# Substitutions in a minibinder against a DUF2622 domain-containing protein

The binder covers a patch of the target, a DUF2622 domain-containing protein from Enterobacterales, where a helix presents leucine, tyrosine and serine beside a tyrosine-bearing strand. Charged side chains, mostly lysine and arginine, ring this patch, and the target's C-terminal tail runs along one edge. The binder is a 63-residue miniprotein with a helix and four strands.

Target sequence: MNMPTYLARVELYNAEPEDYEGLHKYMLSLGFRRTIPHGDGSYNQLPDGTYVSEKGGDIYQIRSQISDYADRLSRYRASVFVCEFSQCAWYLYPAKTR

Starting binder sequence: MSEAIKKAIEILEEEVKEPFNLQIERSRNEYWLVAVAKKDPFKVAAVVIDIENDKIVEATEIN

Predicted structure:
Amino acid sequence: MNMPTYLARVELYNAEPEDYEGLHKYMLSLGFRRTIPHGDGSYNQLPDGTYVSEKGGDIYQIRSQISDYADRLSRYRASVFVCEFSQCAWYLYPAKTR
Amino acid sequence: MSEAIKKAIEILEEEVKEPFNLQIERSRNEYWLVAVAKKDPFKVAAVVIDIENDKIVEATEIN
């Protein structure tokens, strides 16, 4: 039943494309991916600024870690939202894989 | 060593460009490779590998 899965939504203000690339790298290093697996073995792309992690951890510490990096990229303090979820439903386009 | 792992290491080296600590973790059918520069905890890179298919499924915009 319980899969401690987190969703994070991050918005940078007045940031350049390179800053978003840096954000993606940092988020992935924390276990937050931009893709989700489909039951057929393919991977699907989450909407911009949306990340999912199954690594668990303390939600307040996770939010703080994300803010520590994102605030360095954003003109104003970045908007960071983290929640735990037990169900999701989606319609997403395939992500590229190698 | 698998081709995906070899490629992942090359990606991490290209992204970080300096000495880094490498952590490898398996979760379900995936390897997660995470590099963090020794001198800068914010200089990071990660690659996710699909083990069964031996393919990189997520990295910093590399296909």
């Amino acid at each position: 039943m319980n899969m401690p899965t987190y969703l994070a939504r991050v918005e940078l203000y007045n940031a350049e494309p390179e800053d978003y690339e840096g954000l993606h790298k940092y988020m992935l290093s924390l276990g937050f991916r931009r893709t989700i697996p489909h039951g057929d073995g393919s991977y699907n792309q989450l909407p911009d600024g949306t990340y999912v992690s199954e690594k668990g951890g303390d939600i307040y510490q996770i939010r703080s870690q994300i803010s520590d990096y994102a605030d360095r990229l954003s003109r104003y303090r970045a908007s960071v939202f983290v929640c735990e979820f037990s169900q999701c439903a989606w319609y997403l386009y395939p992500a590229k894989t190698r | 060593m698998s081709e995906a792992i070899k490629k992942a290491i090359e990606i991490l080296e290209e992204e970080v460009k300096e000495p880094f600590n490498l952590q490898i973790e398996r979760s379900r059918n995936e390897y997660w490779l995470v590099a963090v520069a020794k001198k800068d905890p914010f200089k990071v890179a990660a690659v996710v590998i699909d083990i069964e298919n031996d393919k990189i499924v997520e990295a910093t915009e590399i296909n």

All structures and effects on binding described here are computed, not measured.

In the starting model, binder residues W32, V34, V44, A46 and V48 form a nonpolar face over the target helix around L28 and S29, while binder F42 lies among target Y26, D68, Y69 and R72. Binder E30 and E58 both pair with target R33. Each round alters the template, meaning the best design so far, which at first is the starting binder.

## Round 1: E30→W

With E30→W, predicted affinity is lower. In the template, this glutamate on the binder's second strand forms a salt bridge with target R33 and lies against target Y43, to which it also hydrogen-bonds. The variant cannot be placed reliably, so its contacts are unknown. A bulky, neutral indole probably makes a poor replacement for a carboxylate beside an arginine. The template keeps E30.

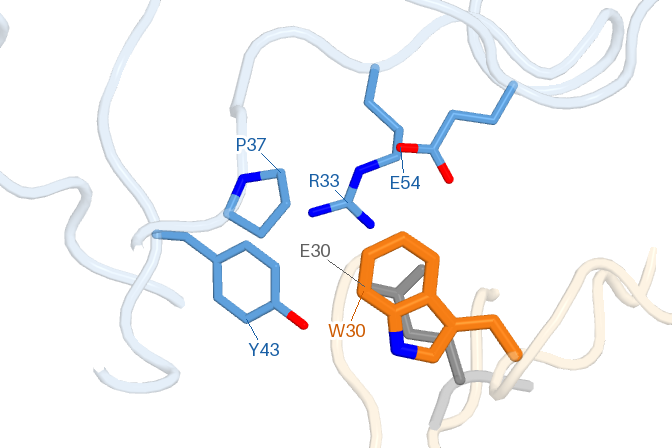
Binder substitution E30→W, with the old side chain in gray, the new one in orange and target R33, P37, Y43 and E54 in blue. In every panel, a dashed line is a polar contact in that particular model; only those that persist from model to model count as bonds in the text.

## Round 2: N53→Q

N53→Q gives higher predicted affinity. The asparagine, in the loop before the binder's fourth strand, has no lasting contact with the target, whereas glutamine hydrogen-bonds to the backbone of target G41. An extra methylene plausibly brings the same amide group within reach. Binder D50 also gains a hydrogen bond to target Y43, and binder K7 no longer sits near the like charge of target R98; either may contribute. Q53 enters the template.

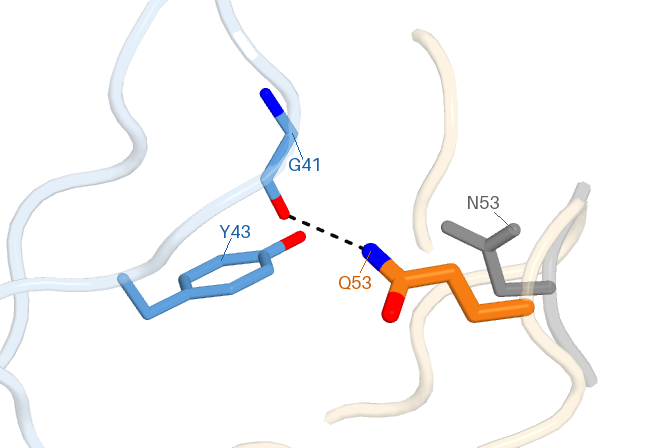
Binder substitution N53→Q beside target G41 and Y43.

## Round 3: E15→T

Predicted affinity falls with E15→T, in the binder's helix. Glutamate forms a salt bridge with target K25; threonine still touches the lysine but offers no countercharge. The bridge from binder E25 to target K55 also disappears, while binder I56 gains contact with target R98. Simple contact with K25 seems to be worth less than charge pairing, and E15 stays.

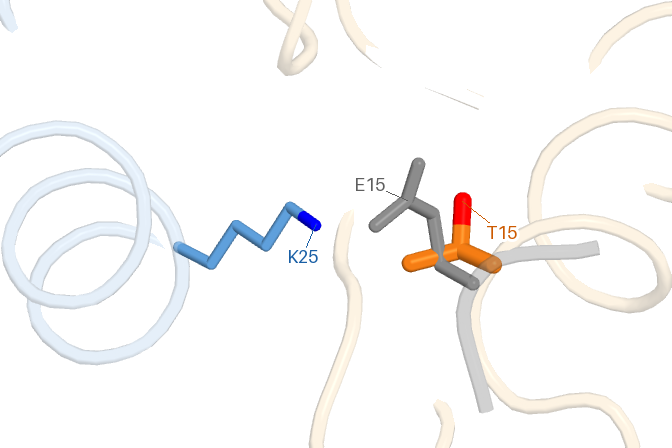
Binder substitution E15→T next to target K25.

## Round 4: W32→H/A46→I/I62→V

The combination W32→H/A46→I/I62→V has much lower predicted affinity. In the template, binder W32 spreads across target L28, G31, R33 and K55, binder A46 sits against target L28, and binder I62 only grazes target R98. No dependable bound arrangement emerges for the variant. Histidine may cover too little surface, or isoleucine may crowd a space suited to alanine, but the effects cannot be separated. None of these substitutions is kept.

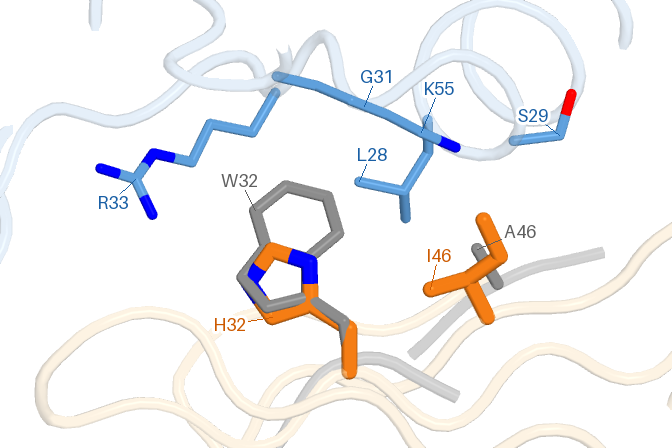
Binder substitutions W32→H/A46→I with target L28, S29, G31, R33 and K55.

## Round 5: E30→Q

E30→Q lowers predicted affinity sharply. The template's glutamate pairs with target R33 and hydrogen-bonds to target Y43, and with glutamine the binder's placement becomes uncertain. Glutamine preserves the approximate shape and can still form hydrogen bonds, but it is neutral. Together with the tryptophan result, this suggests that the negative charge is what matters here. The template is unchanged.

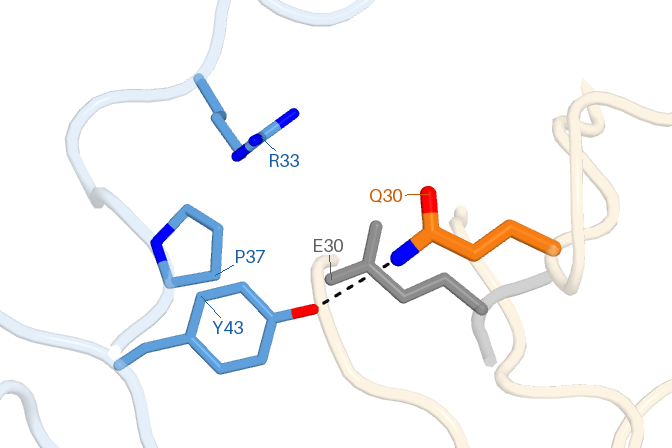
Binder substitution E30→Q near target R33, P37 and Y43.

## Round 6: V57→F

For V57→F, on the binder's fourth strand, predicted affinity is lower. Phenylalanine touches target Y43 and T97 just as valine does, but contacts are lost nearby: binder V48 with target L28, binder D50's close fit against target Y43, and binder E58 with target R33. The larger ring may prevent its neighbours from settling onto the target. V57 is retained.

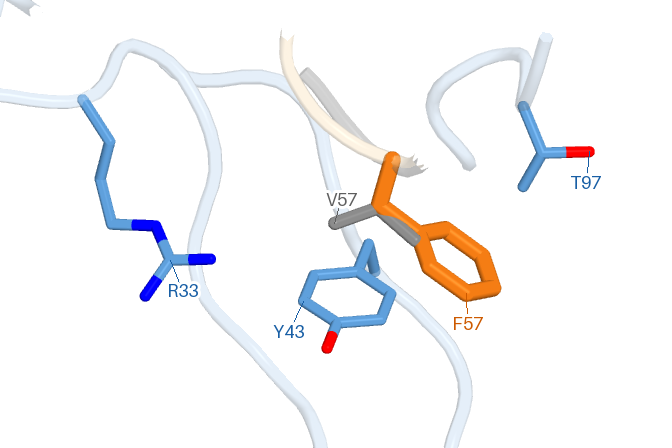
Binder substitution V57→F with target R33, Y43 and T97.

## Round 7: D50→R

The charge reversal D50→R gives lower predicted affinity. Aspartate, on the binder's third strand, rests against target Y43 and hydrogen-bonds to it. Arginine instead touches target G41, and the whole binder shifts. Binder I11, E14 and E15 now engage target R98, while binder E15, V34 and V44 lose target K25, S29 and Y26, respectively. The new contacts with the tail apparently do not repay those lost at the target's helix and Y43. D50 stays.

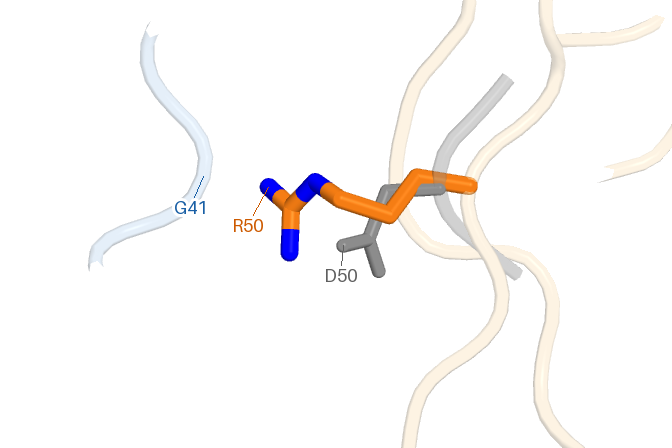
Binder substitution D50→R near target G41, with the old binder superimposed on the new pose.

## Round 8: E25→Q

E25→Q leaves predicted affinity about the same. The glutamate on the binder's first strand forms a salt bridge with target K55, whereas glutamine finds no steady partner. Binder I56 gains contact with target R98. Either that gain compensates or the bridge contributes little, as is common for ion pairs exposed to water. The same chemical change is costly at binder position 30, so a salt bridge in a model does not by itself establish importance. The template keeps E25.

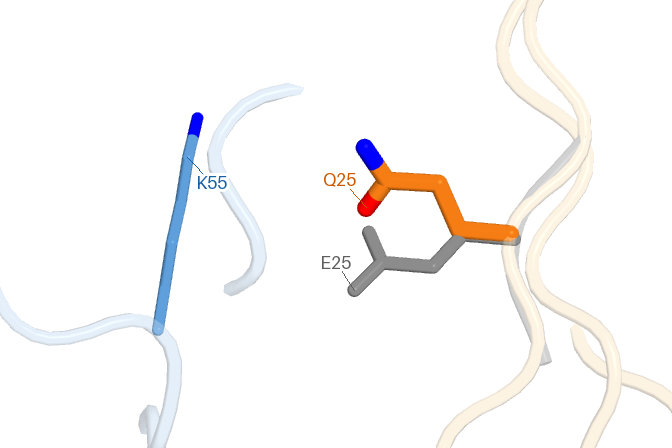
Binder substitution E25→Q opposite target K55.

## Round 9: E25→I/A45→V/E58→N

Predicted affinity is far lower for E25→I/A45→V/E58→N. In the template, binder E58 lies against target L28, R33 and R34 and hydrogen-bonds to the backbone of R34 and T35 and to the T35 side chain. Binder E25 pairs with target K55, and binder A45 has no persistent partner. The variant has no trustworthy placement. The shorter, neutral N58 is a plausible cause, although the other substitutions could share responsibility. All are discarded.

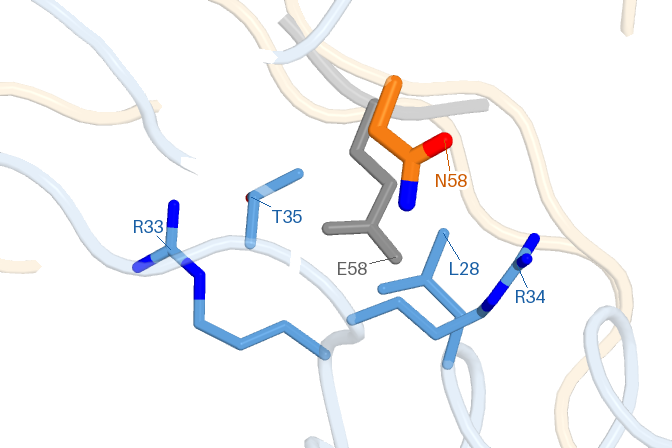
Binder substitution E58→N with target L28, R33, R34 and T35, the variant overlaid on the earlier design's pose.

## Round 10: E25→L/E30→Q/I56→F

E25→L/E30→Q/I56→F also brings a large drop in predicted affinity. It removes the binder charges that pair with target K55 and R33, and enlarges binder residue 56, whose backbone hydrogen-bonds to that of target R98. How the variant would sit is unresolved. Since E30→Q alone causes a large drop, this round says little about the other two substitutions. The template stands.

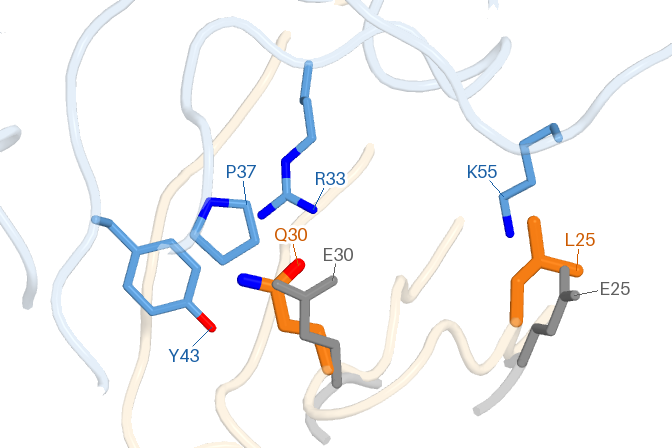
Binder substitutions E25→L/E30→Q with target R33, P37, Y43 and K55, the variant overlaid on the earlier design's pose.

## Round 11: V57→H

With V57→H, predicted affinity goes down. Histidine keeps valine's contact with target Y43 and adds a hydrogen bond to it, but no longer touches target T97. Meanwhile binder D50 loses its hold on Y43, and binder V48 loses target L28. The new hydrogen bond thus comes at the expense of an existing one. Both rings tried at position 57 seem to disturb their neighbours, and the compact valine remains.

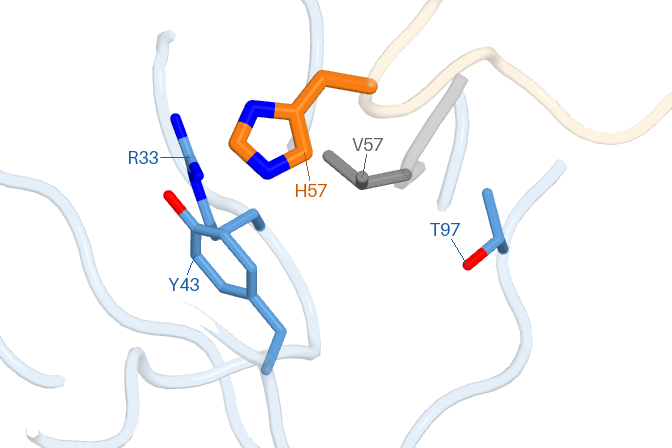
Binder substitution V57→H among target R33, Y43 and T97.

## Round 12: I62→Y

Predicted affinity is essentially unchanged by I62→Y. Isoleucine, near the binder's C-terminus, only brushes target R98, and tyrosine makes no consistent contact. This position appears too peripheral for the extra aromatic surface to matter. The template keeps I62.

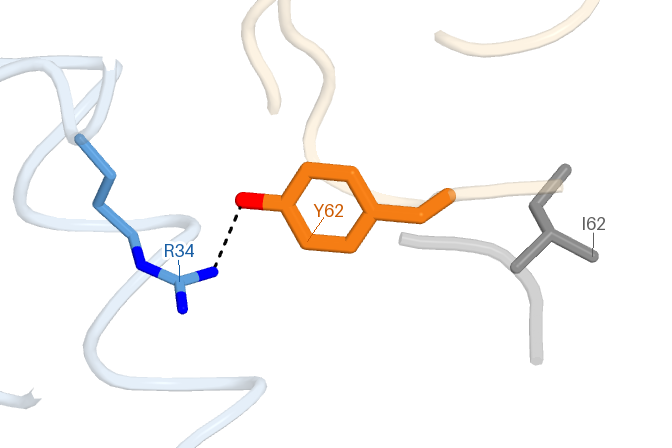
Binder substitution I62→Y near target R34, with the old binder superimposed on the new pose.

## Round 13: V48→T

V48→T makes predicted affinity much lower. Valine, on the binder's third strand, touches target L28; the threonine variant cannot be positioned with confidence. The two side chains are nearly the same shape, but threonine replaces a methyl with a hydroxyl. Burying that polar group beside leucine is probably costly, although an effect on the binder's own fold is also possible. V48 stays.

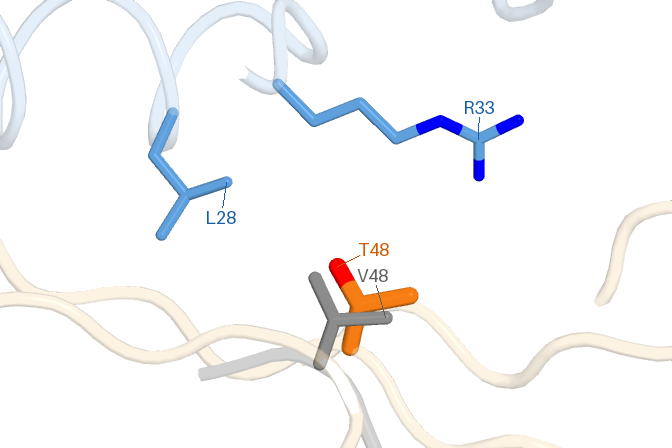
Binder substitution V48→T facing target L28 and R33.

## Round 14: E58→Q

The E58→Q variant has lower predicted affinity. Glutamine keeps the contact with target L28 and the hydrogen bond to the T35 side chain, but loses the bonds to the target backbone at R34 and T35 and the close contact with R33 and R34. Binder V48 and D50 also lose target L28 and Y43, respectively. A carboxylate accepts hydrogen bonds on both oxygens, which likely suits backbone NH groups better than an amide does. E58 is retained.

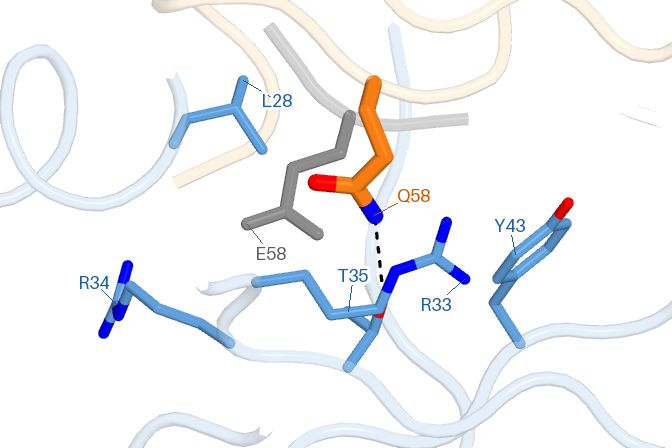
Binder substitution E58→Q with target L28, R33, R34, T35 and Y43.

## Round 15: E30→L/E58→Y/T60→E

Predicted affinity drops steeply with E30→L/E58→Y/T60→E. In the template, binder E30 holds target R33 and Y43, binder E58 bonds to target R34 and T35, and binder T60 touches target K25. The variant's binding mode is uncertain. Losing both established carboxylates is a likely explanation, given the single substitutions at those positions, but the effect of E60 itself is unknown. Nothing is carried forward.

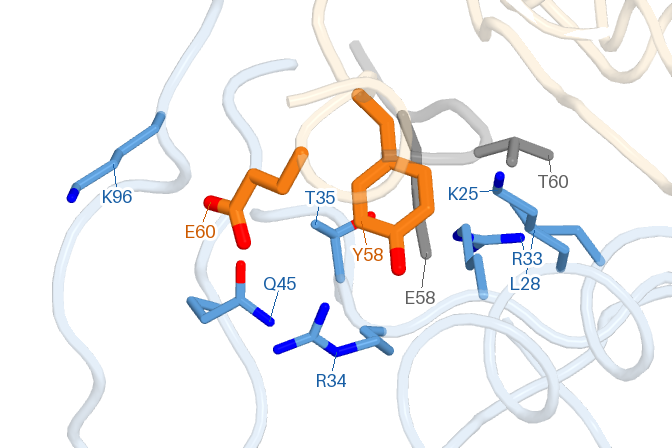
Binder substitutions E58→Y/T60→E with target K25, L28, R33, R34, T35, Q45 and K96.

## Round 16: E61→D

E61→D raises predicted affinity. Glutamate, in the binder's C-terminal loop, sits near the like charge of target E21, whereas aspartate forms a salt bridge with target R98. Shortening the side chain by a methylene appears to trade repulsion for attraction without altering net charge. Binder T60 also gains contact with target L28, while binder V57 loses target T97. D61 joins Q53 in the template.

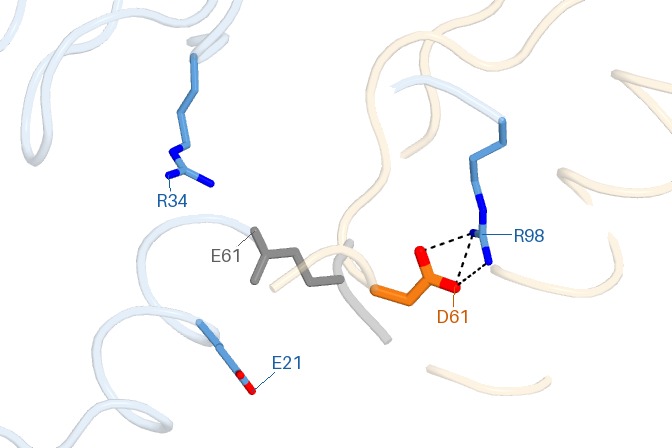
Binder substitution E61→D with target E21, R34 and R98.

## Round 17: E15→Y/I56→Y/T60→I

For E15→Y/I56→Y/T60→I, predicted affinity is far lower. In the template, binder E15 pairs with target K25, binder I56 touches target R98 and shares a backbone hydrogen bond with it, and binder T60 meets target K25 and L28. No reliable complex is obtained for the variant. Losing the E15 charge may contribute, as round 3 suggests, and so may the added bulk at any of these sites. The template is unchanged.

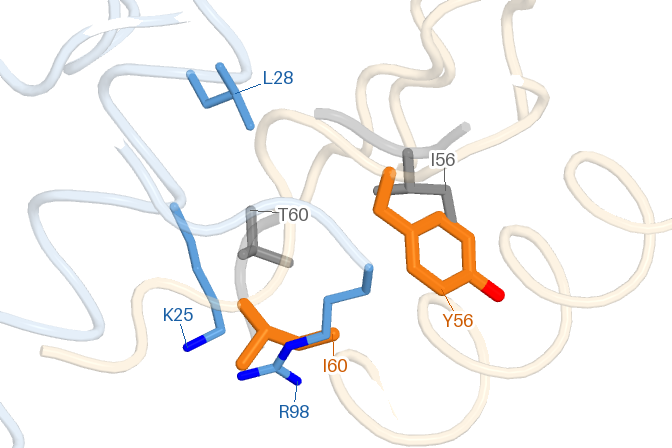
Binder substitutions I56→Y/T60→I with target K25, L28 and R98.

## Round 18: S27→V/T60→S/N63→R

S27→V/T60→S/N63→R yields higher predicted affinity. Binder V27 just reaches target E54, where serine has no steady contact. Binder S60 keeps threonine's contact with target K25 but gives up L28, and binder R63 only skims target E21, as asparagine does. Binder K55 gains contact with target R98. These small differences do not clearly explain the result. Valine's preference for strands or arginine's attraction to E21 might help, but neither is tested alone. All three substitutions enter the template.

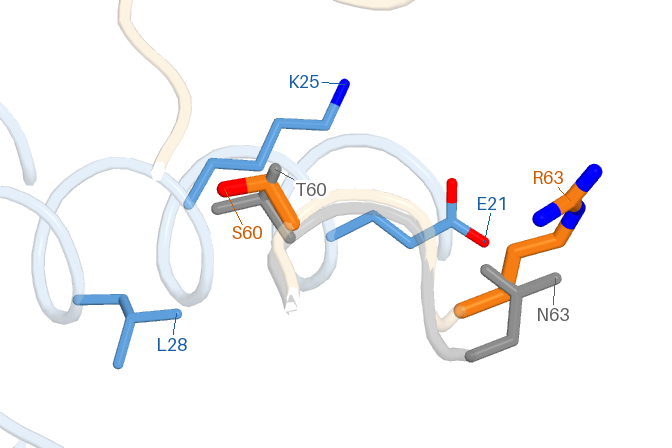
Binder substitutions T60→S/N63→R with target E21, K25 and L28.

## Round 19: V34→A

Predicted affinity is lower with V34→A. Valine, on the binder's second strand, rests against target S29, which alanine hardly reaches. Binder A46 gains contact with S29 and binder I56 with target R98, but these apparently do not make up for the missing methyl groups. V34 stays.

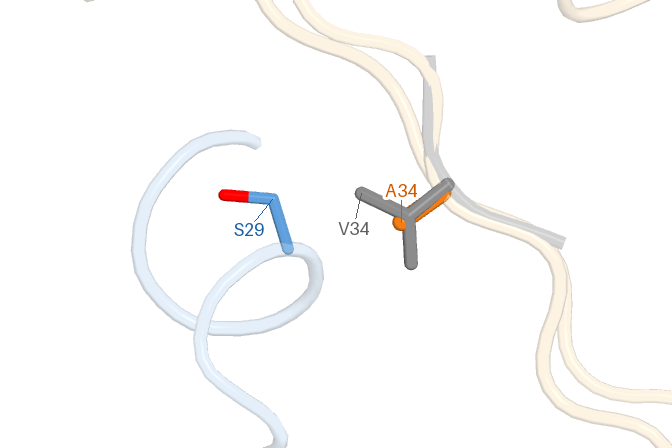
Binder substitution V34→A beside target S29.

## The final design

The best design is the template from round 18, carrying S27→V/N53→Q/T60→S/E61→D/N63→R. Its predicted affinity is much higher than that of the starting binder, and its interface is modelled with confidence.

Final binder sequence: MSEAIKKAIEILEEEVKEPFNLQIERVRNEYWLVAVAKKDPFKVAAVVIDIEQDKIVEASDIR

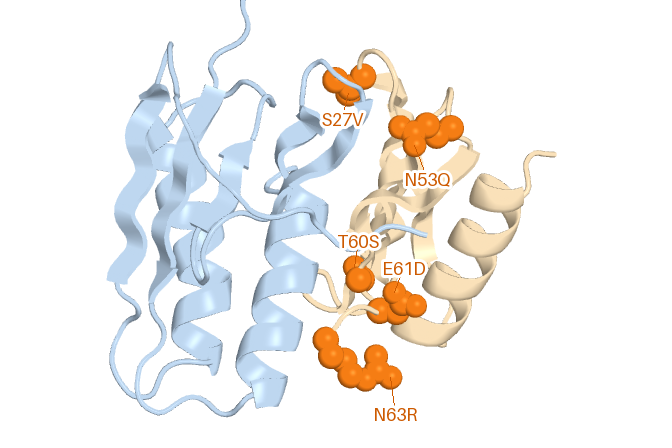
The whole final complex, with the target in pale blue, the binder in pale orange and the side chains that differ from the start as orange spheres.

## What this target wants from a binder

The predictions favor a closely fitted nonpolar face over target L28 and S29. Valine is preferred to alanine at binder position 34 and strongly preferred to threonine at 48, even though V48 is not a steady contact in the final model. Binder W32 and A46 belong to this face but are changed only in combination, while F42 and V44 make contacts that no substitution tests.

Beside that face, the predictions favor precisely placed carboxylates: binder E30 for target R33 and Y43, binder E58 for the target backbone at R34 and T35, binder D50 for target Y43, and binder E15 for target K25. Even glutamine is an inadequate replacement at 30 or 58. Next to target Y43, binder position 57 does better with valine than with either ring tried.

At the rim, predicted affinity benefits from adjusting side-chain length, with binder Q53 reaching target G41 and binder D61 pairing with target R98. Binder V27, S60 and R63 are supported only as a set, and positions 25 and 62 tolerate the single substitutions tried. The changes to avoid, by these predictions, are neutralizing or reversing the key acidic residues, adding bulk at 57, shrinking 34 and making 48 polar.